# Designing a nanobody against a HutD-family protein

The target is a HutD-family protein from an unclassified member of the Xanthomonadaceae, and the sequence may represent just one domain of it.

Target sequence: MSDEIQIVRFAQTTRQRWRNDGGWTREIARHGDADEWHWRLSLAEVEQDGAFSLFPGIEREIVLLSGAGMAFEFADGERAMLTPESPRLRFDGGRKLHSRLLAGATTDFNLMWSPAHYRTQMWLRPLVGASTLFAAPPQTWVLHMISGTAQLQDADNQQLHTGDTLVLRGGQCRSRQRLEATGSAIVICLEAQD

The binder is a nanobody, a single antibody domain of 118 residues with three variable loops (CDR1 to CDR3) on a framework. Numbering runs sequentially along each chain and follows no antibody scheme.

Starting nanobody: EVQLQESGGGLVQAGGSLRLSCAASGSISGIYMMGWYRQAPGKQREVVAVIFSSGSTDYVDSVKGRFTISRDNAKNTVYLQMNSLKPEDTAVYYCNVRLGRNKATHEWGKGTLVTVSS

The predicted pose of the binder on its target:
Amino acid sequence: MSDEIQIVRFAQTTRQRWRNDGGWTREIARHGDADEWHWRLSLAEVEQDGAFSLFPGIEREIVLLSGAGMAFEFADGERAMLTPESPRLRFDGGRKLHSRLLAGATTDFNLMWSPAHYRTQMWLRPLVGASTLFAAPPQTWVLHMISGTAQLQDADNQQLHTGDTLVLRGGQCRSRQRLEATGSAIVICLEAQD
Amino acid sequence: EVQLQESGGGLVQAGGSLRLSCAASGSISGIYMMGWYRQAPGKQREVVAVIFSSGSTDYVDSVKGRFTISRDNAKNTVYLQMNSLKPEDTAVYYCNVRLGRNKATHEWGKGTLVTVSS
């Protein structure tokens, strides 16, 4: 009752082609009300230059997972790059932008959320050895494996591999997941707010 | 069928300057993007700067304010002016051109070595 664990395997995600035929998206997880999501995790494969979909009222953070990267041009003339040197970018999802591939396709992790409902923090972390995740209500913690493996000691010793995602939700009280890992991961704290 | 020739590499002391050139020849109708990439020993090739047919430019943070990319469309040549060079800029520098929007139309040069001594 106190623990809520969701494991999303990369191999079990469904790849959806973009309307403009410029890439693919795999939804990992979403959470929200019956009528709308308040946060969403996805993986993208970007194969062509193009515009990003607009999400008014939504914040985004993109992490480059593979490829040379992308150059972004926002409608107001601001420019940014997503590259291995600077592999993460946070921006307002309602901003119109055009992306250009720097050399070949990219794969990217996307966090999107409603700032009216959630506050977020994200870390790109090496994982070496034992650690423990705690999710105190109203928090949700996410672990997305970039490389290596993680053994979930409080979930029947299941292993996460590259591309797999753990979602640990605070229940009535604090949830715990002990893990033994080697590699690197995206770690996210999603905290619900009134 | 597109040929790229880099030049201008060499040995320079920290704080110095170099200017790289890359001339494109062959079937070069409609170059969309030209750029400079570098590969340091033991690292993957990474972007340094790009210039689009529109004239817009983008730079990685580590070179902003020090490097300037430019192109001469009449000569189909891209330049990289590198000022205030640091030892961490030591790498083989590669020219790249994109003839279209598709990822499959990139052409690479053979590279030119830049060594920055402390």

The site on the target combines strand residues (Ala71, Arg79, Met81, Arg100 and Leu101) with loop residues (Gln48, Asp49, Ala68, Thr83 to Ser86, and Leu102 to Gly104). It offers charges of both signs, greasy side chains and exposed backbone.

Every structure here is a model, and every effect on binding is predicted from such models rather than measured. Each step alters the working design, meaning the best one so far, and is compared with it.

## Step 1: Ser56Phe

Problem: What happens when Ser56Phe puts an aromatic ring in place of a small polar side chain in the nanobody's CDR2?

Solution: Predicted affinity decreases. The serine only grazes target Arg79, whereas the phenylalanine packs against it. Elsewhere, however, binder Val47 loses contact with target Met81. The bulky ring may shift the fit enough to outweigh its new contact, and Ser56 stays.

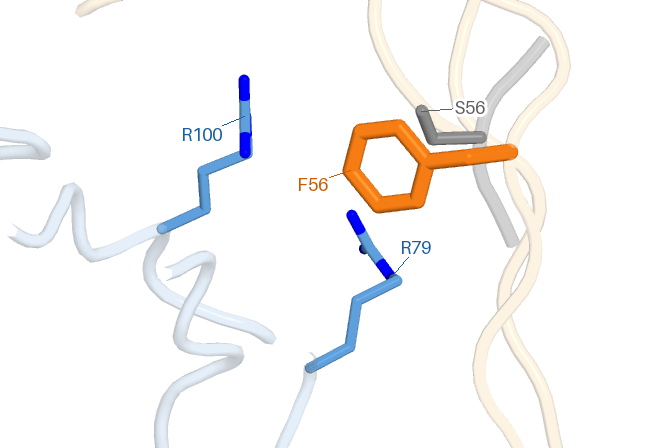
Ser56Phe is shown near target Arg79 and Arg100, with the old side chain in gray, the new one in orange and target residues in blue. Here and below, any dashes link polar atoms that lie close in one sampled model; the text follows the consensus of the predictions, so the two can differ.

## Step 2: Asp58Ser

Problem: Also in CDR2, Asp58Ser trades an acid for a neutral hydroxyl. How does the design respond?

Solution: Predicted affinity decreases sharply, and the model cannot place the nanobody with confidence. The aspartate forms a salt bridge with target Arg79 and packs against target Met81. Serine is shorter and uncharged, so losing the bridge is a likely cause, though there is no reliable structure to inspect. The swap is dropped.

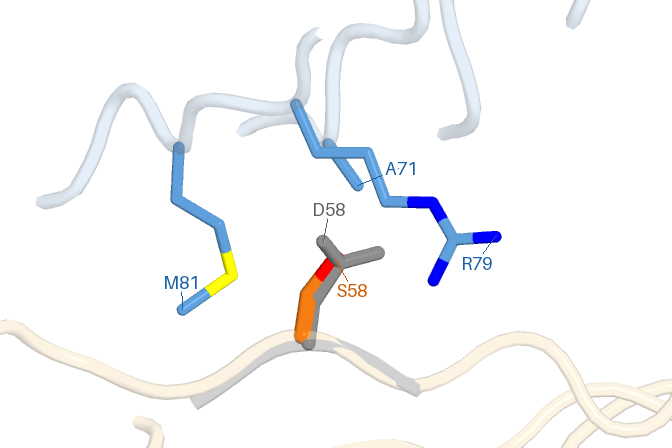
Asp58Ser is shown with target Ala71, Arg79 and Met81.

## Step 3: Tyr32Asn and Asp58Thr

Problem: What follows from making Tyr32Asn in CDR1 together with Asp58Thr in CDR2?

Solution: The pair brings a large decrease in predicted affinity, with no trustworthy binding pose. In the working design, binder Tyr32 hydrogen bonds to target Arg100 and binder Asp58 pairs with target Arg79. Asparagine has less reach than tyrosine, and threonine has no charge. This step alone cannot divide the blame, and neither swap is kept.

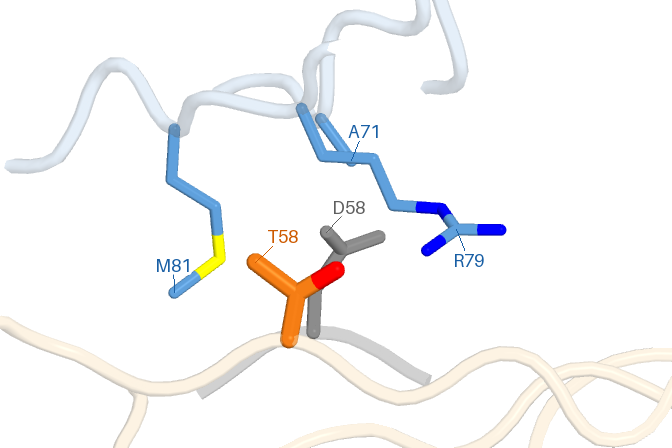
Asp58Thr is shown with target Ala71, Arg79 and Met81.

## Step 4: Arg98Lys

Problem: Arg98Lys exchanges one positive side chain for another in CDR3. Does the difference matter?

Solution: It does: predicted affinity increases. Like the arginine, the lysine makes a salt bridge with target Asp49 and a hydrogen bond to the backbone of target Leu101. The contacts therefore do not explain the gain, although a compact amino group may fit more easily than a broad guanidinium group. Lys98 joins the working design.

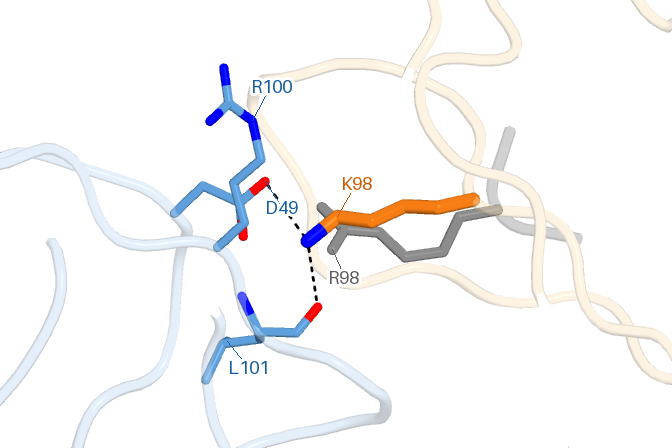
Arg98Lys is shown with target Asp49, Arg100 and Leu101.

## Step 5: His106Leu

Problem: Further along CDR3, how does the design fare when His106Leu replaces a polar ring with a branched, greasy side chain?

Solution: The swap decreases predicted affinity. The histidine rests against target Ala103, but the leucine finds no lasting contact with the target. A flat ring perhaps lies against this loop better than a branched chain does. His106 is retained.

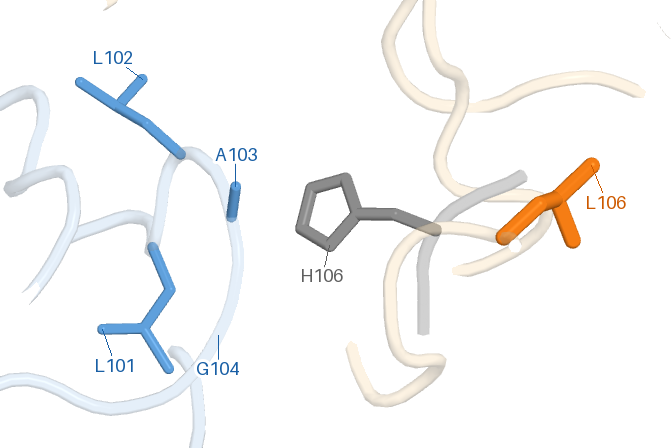
His106Leu is shown beside target Leu101, Leu102, Ala103 and Gly104.

## Step 6: Asp58Thr

Problem: What does Asp58Thr do as a single swap in CDR2, now that the working design carries Lys98?

Solution: Predicted affinity decreases steeply, and the nanobody's placement is again uncertain. Threonine has a methyl group that might pack against target Met81, but it cannot reproduce the aspartate's salt bridge to target Arg79. Serine and threonine each cause a large loss alone, which suggests that the negative charge matters. Asp58 stays.

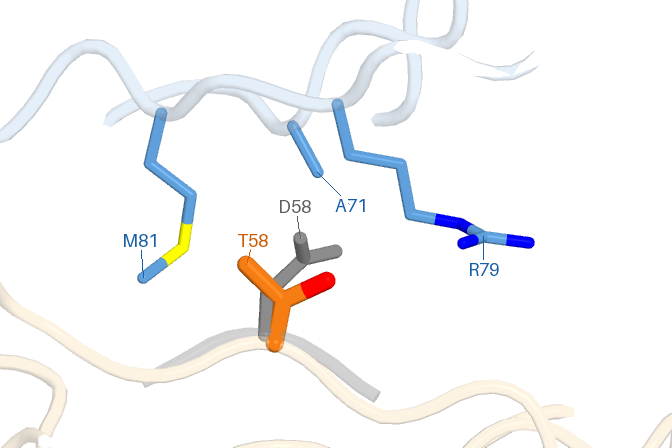
The single swap Asp58Thr is shown with target Ala71, Arg79 and Met81.

## Step 7: Lys98Phe

Problem: Lys98Phe turns a flexible, charged CDR3 side chain into a rigid, nonpolar one. What is the effect?

Solution: A large decrease in predicted affinity follows, and no dependable pose emerges. Phenylalanine can supply neither the lysine's salt bridge to target Asp49 nor its hydrogen bond to the backbone of target Leu101. Arginine and lysine provide both, so this position appears to need a positively charged donor. Lys98 remains.

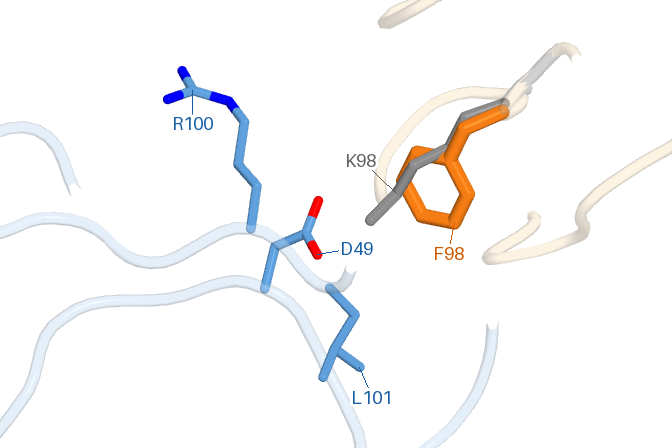
Lys98Phe is shown with target Asp49, Arg100 and Leu101, with the variant laid onto the earlier design's pose.

## Step 8: Val50Phe

Problem: What comes of enlarging a hydrophobic side chain in CDR2 with Val50Phe?

Solution: Predicted affinity decreases greatly, and the model settles on no convincing arrangement of the two proteins. The valine packs against target Leu102, which binder Met33 and Val47 also touch. That cluster probably leaves too little room for a ring, however well its greasy character suits a leucine. The swap is discarded.

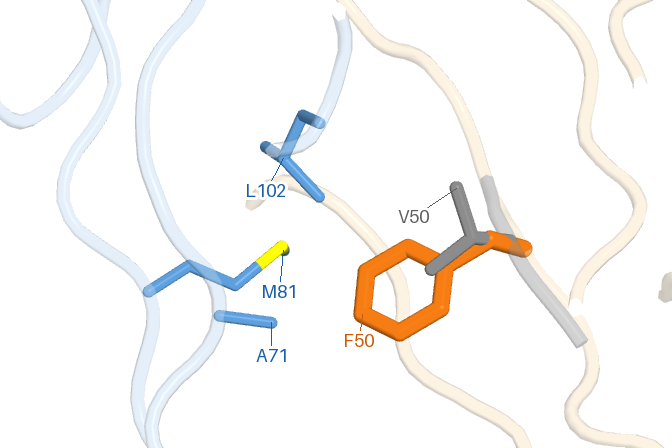
Val50Phe is shown with target Ala71, Met81 and Leu102.

## Step 9: Asn102Pro

Problem: Asn102Pro places a proline within the nanobody's CDR3. Does it help or hurt?

Solution: Predicted affinity increases. The asparagine has no persistent contact with the target, while the proline packs against target Gln48. Proline also restricts backbone motion, so it may hold the loop in a useful shape as well as adding contact surface. Pro102 is carried forward.

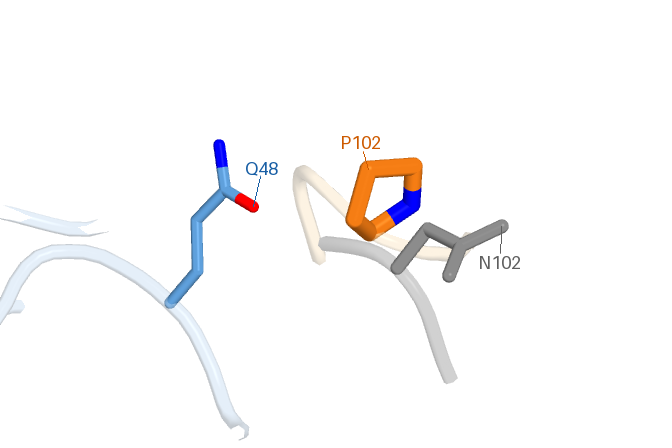
Asn102Pro is shown with target Gln48.

## Step 10: Arg101Ser and His106Tyr

Problem: In CDR3, Arg101Ser shortens one side chain while His106Tyr enlarges another. What is their combined effect?

Solution: Together they increase predicted affinity. Binder Arg101 has no regular partner on the target, but Ser101 hydrogen bonds to target Asp49. Binder Tyr106 keeps the histidine's contact with target Ala103, extends it to target Gly104 and hydrogen bonds to that glycine's backbone.

Other contacts shift too. Binder Pro102 gains a backbone-to-backbone hydrogen bond with target Asp49, binder Tyr32 packs against target Arg100, and binder Tyr37 packs against target Ala103. Binder Glu46 no longer has its charge close to the like charge of target Glu85, while binder Val47 loses touch with target Met81. Neither swap can claim the gain alone, and both enter the working design.

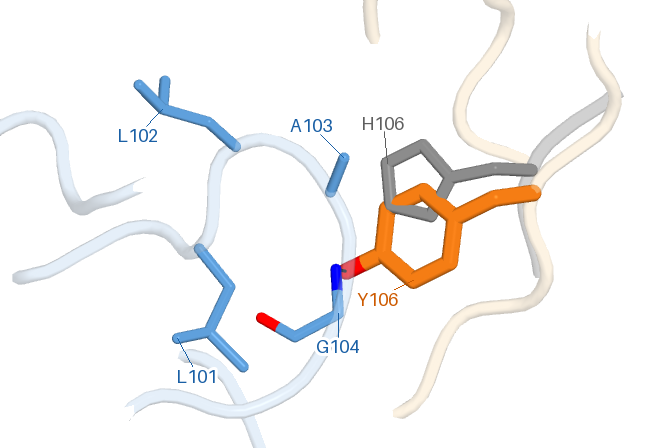
His106Tyr is shown beside target Leu101, Leu102, Ala103 and Gly104.

## Step 11: Tyr106Gly

Problem: What happens when Tyr106Gly removes this CDR3 side chain altogether?

Solution: The result is a decrease in predicted affinity. The packing against target Ala103 and Gly104 disappears, along with the hydrogen bond to the latter's backbone. Binder Ser101 also loses its hydrogen bond to target Asp49, although binder Tyr32 gains one there. The tyrosine seems both to make useful contacts and to steady its loop, and it stays.

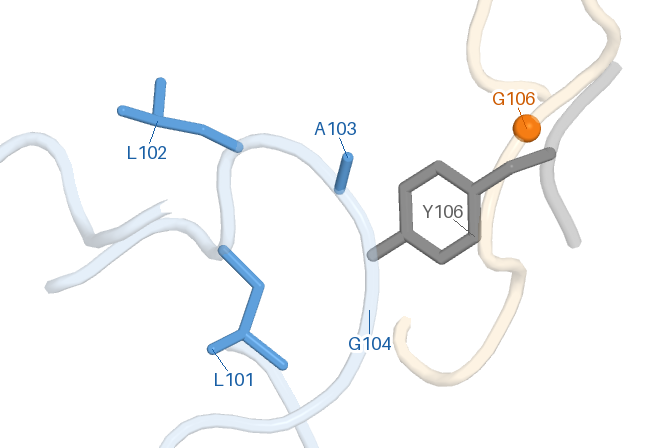
Tyr106Gly is shown beside target Leu101, Leu102, Ala103 and Gly104.

## Step 12: Ser56Asn

Problem: Back in CDR2, how does the somewhat longer polar side chain of Ser56Asn fare?

Solution: Predicted affinity is about the same. The asparagine packs against target Arg79, which the serine merely brushes, while binder Pro102 loses its packing against target Gln48. These changes may offset each other, or both may be minor. The working design keeps Ser56.

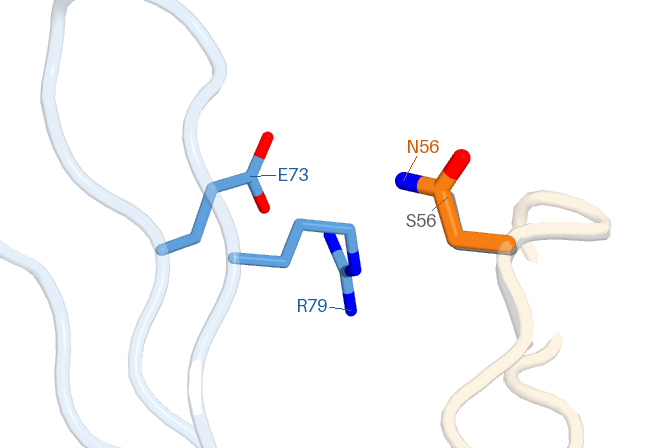
Ser56Asn is shown with target Glu73 and Arg79.

## Step 13: Tyr106Arg

Problem: Tyr106Arg replaces a CDR3 ring with a long, positive side chain. What does that do?

Solution: It decreases predicted affinity by a wide margin. The arginine still touches target Ala103 and hydrogen bonds to the backbone of target Leu101 and Leu102, but the tyrosine's contacts with target Gly104 are gone. Binder Ser101 and Pro102 both lose their hydrogen bonds to target Asp49. Binder Glu46 leaves target Pro84 and again sits near the like charge of target Glu85.

The new hydrogen bonds appear to come at the price of a poorer fit across the interface. Tyr106 is kept.

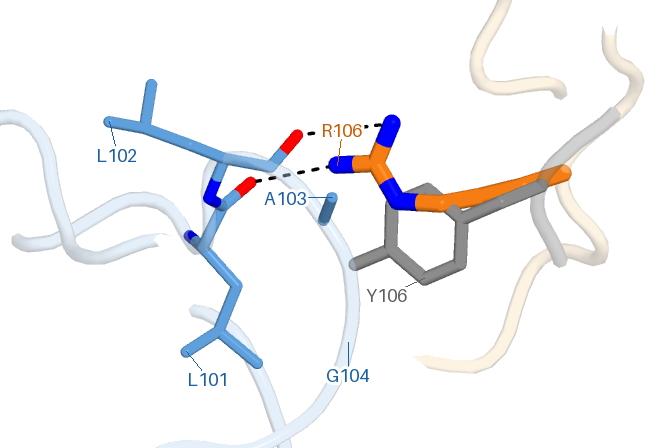
Tyr106Arg is shown beside target Leu101, Leu102, Ala103 and Gly104.

## Step 14: Tyr32Ala

Problem: What is the effect of cutting a CDR1 ring back to a methyl group with Tyr32Ala?

Solution: Predicted affinity is essentially unchanged. The tyrosine packs against target Arg100, whereas the alanine makes no consistent contact. Binder Phe52 gains a contact with target Ala71, which may compensate, or the tyrosine may simply contribute little. With no advantage to the swap, Tyr32 remains.

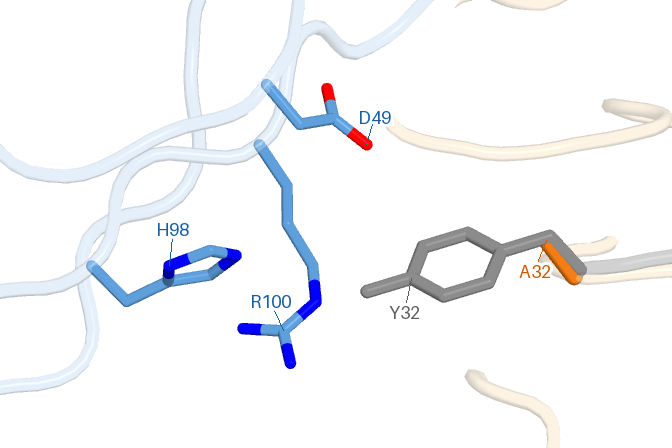
Tyr32Ala is shown with target Asp49, His98 and Arg100.

## Step 15: Ser56Thr

Problem: Ser56Thr adds one methyl group in CDR2. Does the prediction move?

Solution: Predicted affinity holds roughly steady. Threonine turns the serine's glancing touch on target Arg79 into a packing contact. Phenylalanine, asparagine and threonine all make this contact without improving the design, so it seems to be worth little. Ser56 stays.

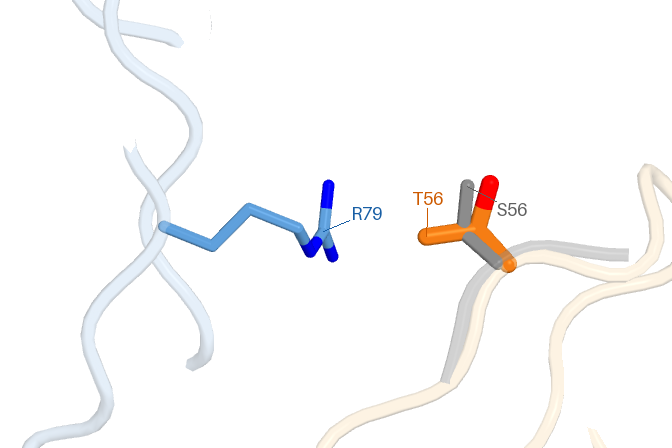
Ser56Thr is shown with target Arg79.

## Step 16: Met33Val

Problem: In CDR1, Met33Val exchanges a long hydrophobic side chain for a short, branched one. How does it compare?

Solution: Predicted affinity decreases. The methionine reaches target Leu102, but the valine maintains no contact with the target. Both are nonpolar, so the likely difference is reach. Met33 is retained.

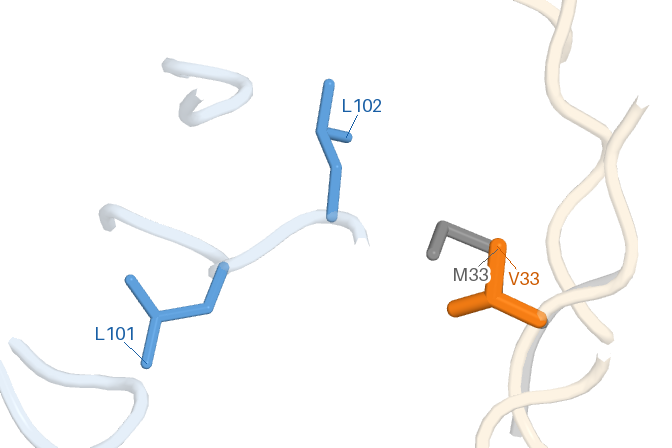
Met33Val is shown with target Leu101 and Leu102.

## The resulting design

The best design overall is the one from step 10, carrying Arg98Lys, Arg101Ser, Asn102Pro and His106Tyr, all in CDR3. Its predicted affinity is far higher than that of the starting nanobody, and its interface is modelled with confidence.

Final nanobody: EVQLQESGGGLVQAGGSLRLSCAASGSISGIYMMGWYRQAPGKQREVVAVIFSSGSTDYVDSVKGRFTISRDNAKNTVYLQMNSLKPEDTAVYYCNVKLGSPKATYEWGKGTLVTVSS

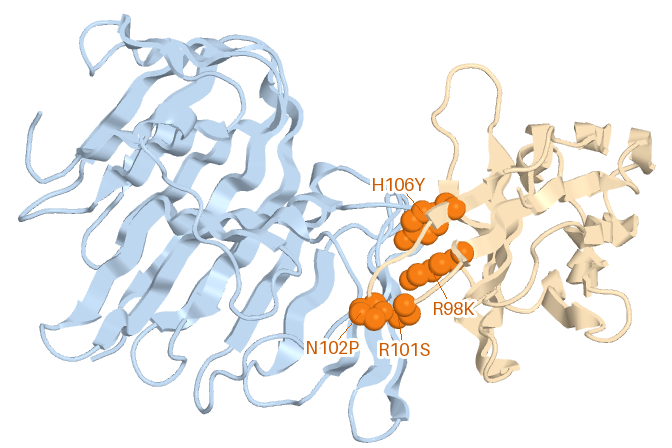
The whole final complex is shown with the target in pale blue, the binder in pale orange and the side chains that differ from the start as orange spheres.

## What this target wants from a binder

The predictions favor two charge pairs: binder Asp58 against target Arg79, and a positive residue at binder position 98, preferably lysine, against target Asp49. Around target Leu102 they favor hydrophobic side chains of matched size, with long Met33 and compact Val50 on the binder. The binder's framework adds contacts through Tyr37, Val47 and Val60 to Ser62, though no step tests them.

In CDR3, the predictions favor proline at position 102 beside target Gln48 and Asp49. They also favor small, polar Ser101 together with aromatic Tyr106, whose ring lies against target Ala103 and Gly104. Binder position 32 tolerates alanine, and position 56 accepts small polar residues without predicted benefit.

The predictions argue against removing either salt bridge, putting phenylalanine at binder position 50 or 56, shortening Met33 to valine, or placing leucine, glycine or arginine at binder position 106. They reward a new contact only when the design as a whole still fits the site.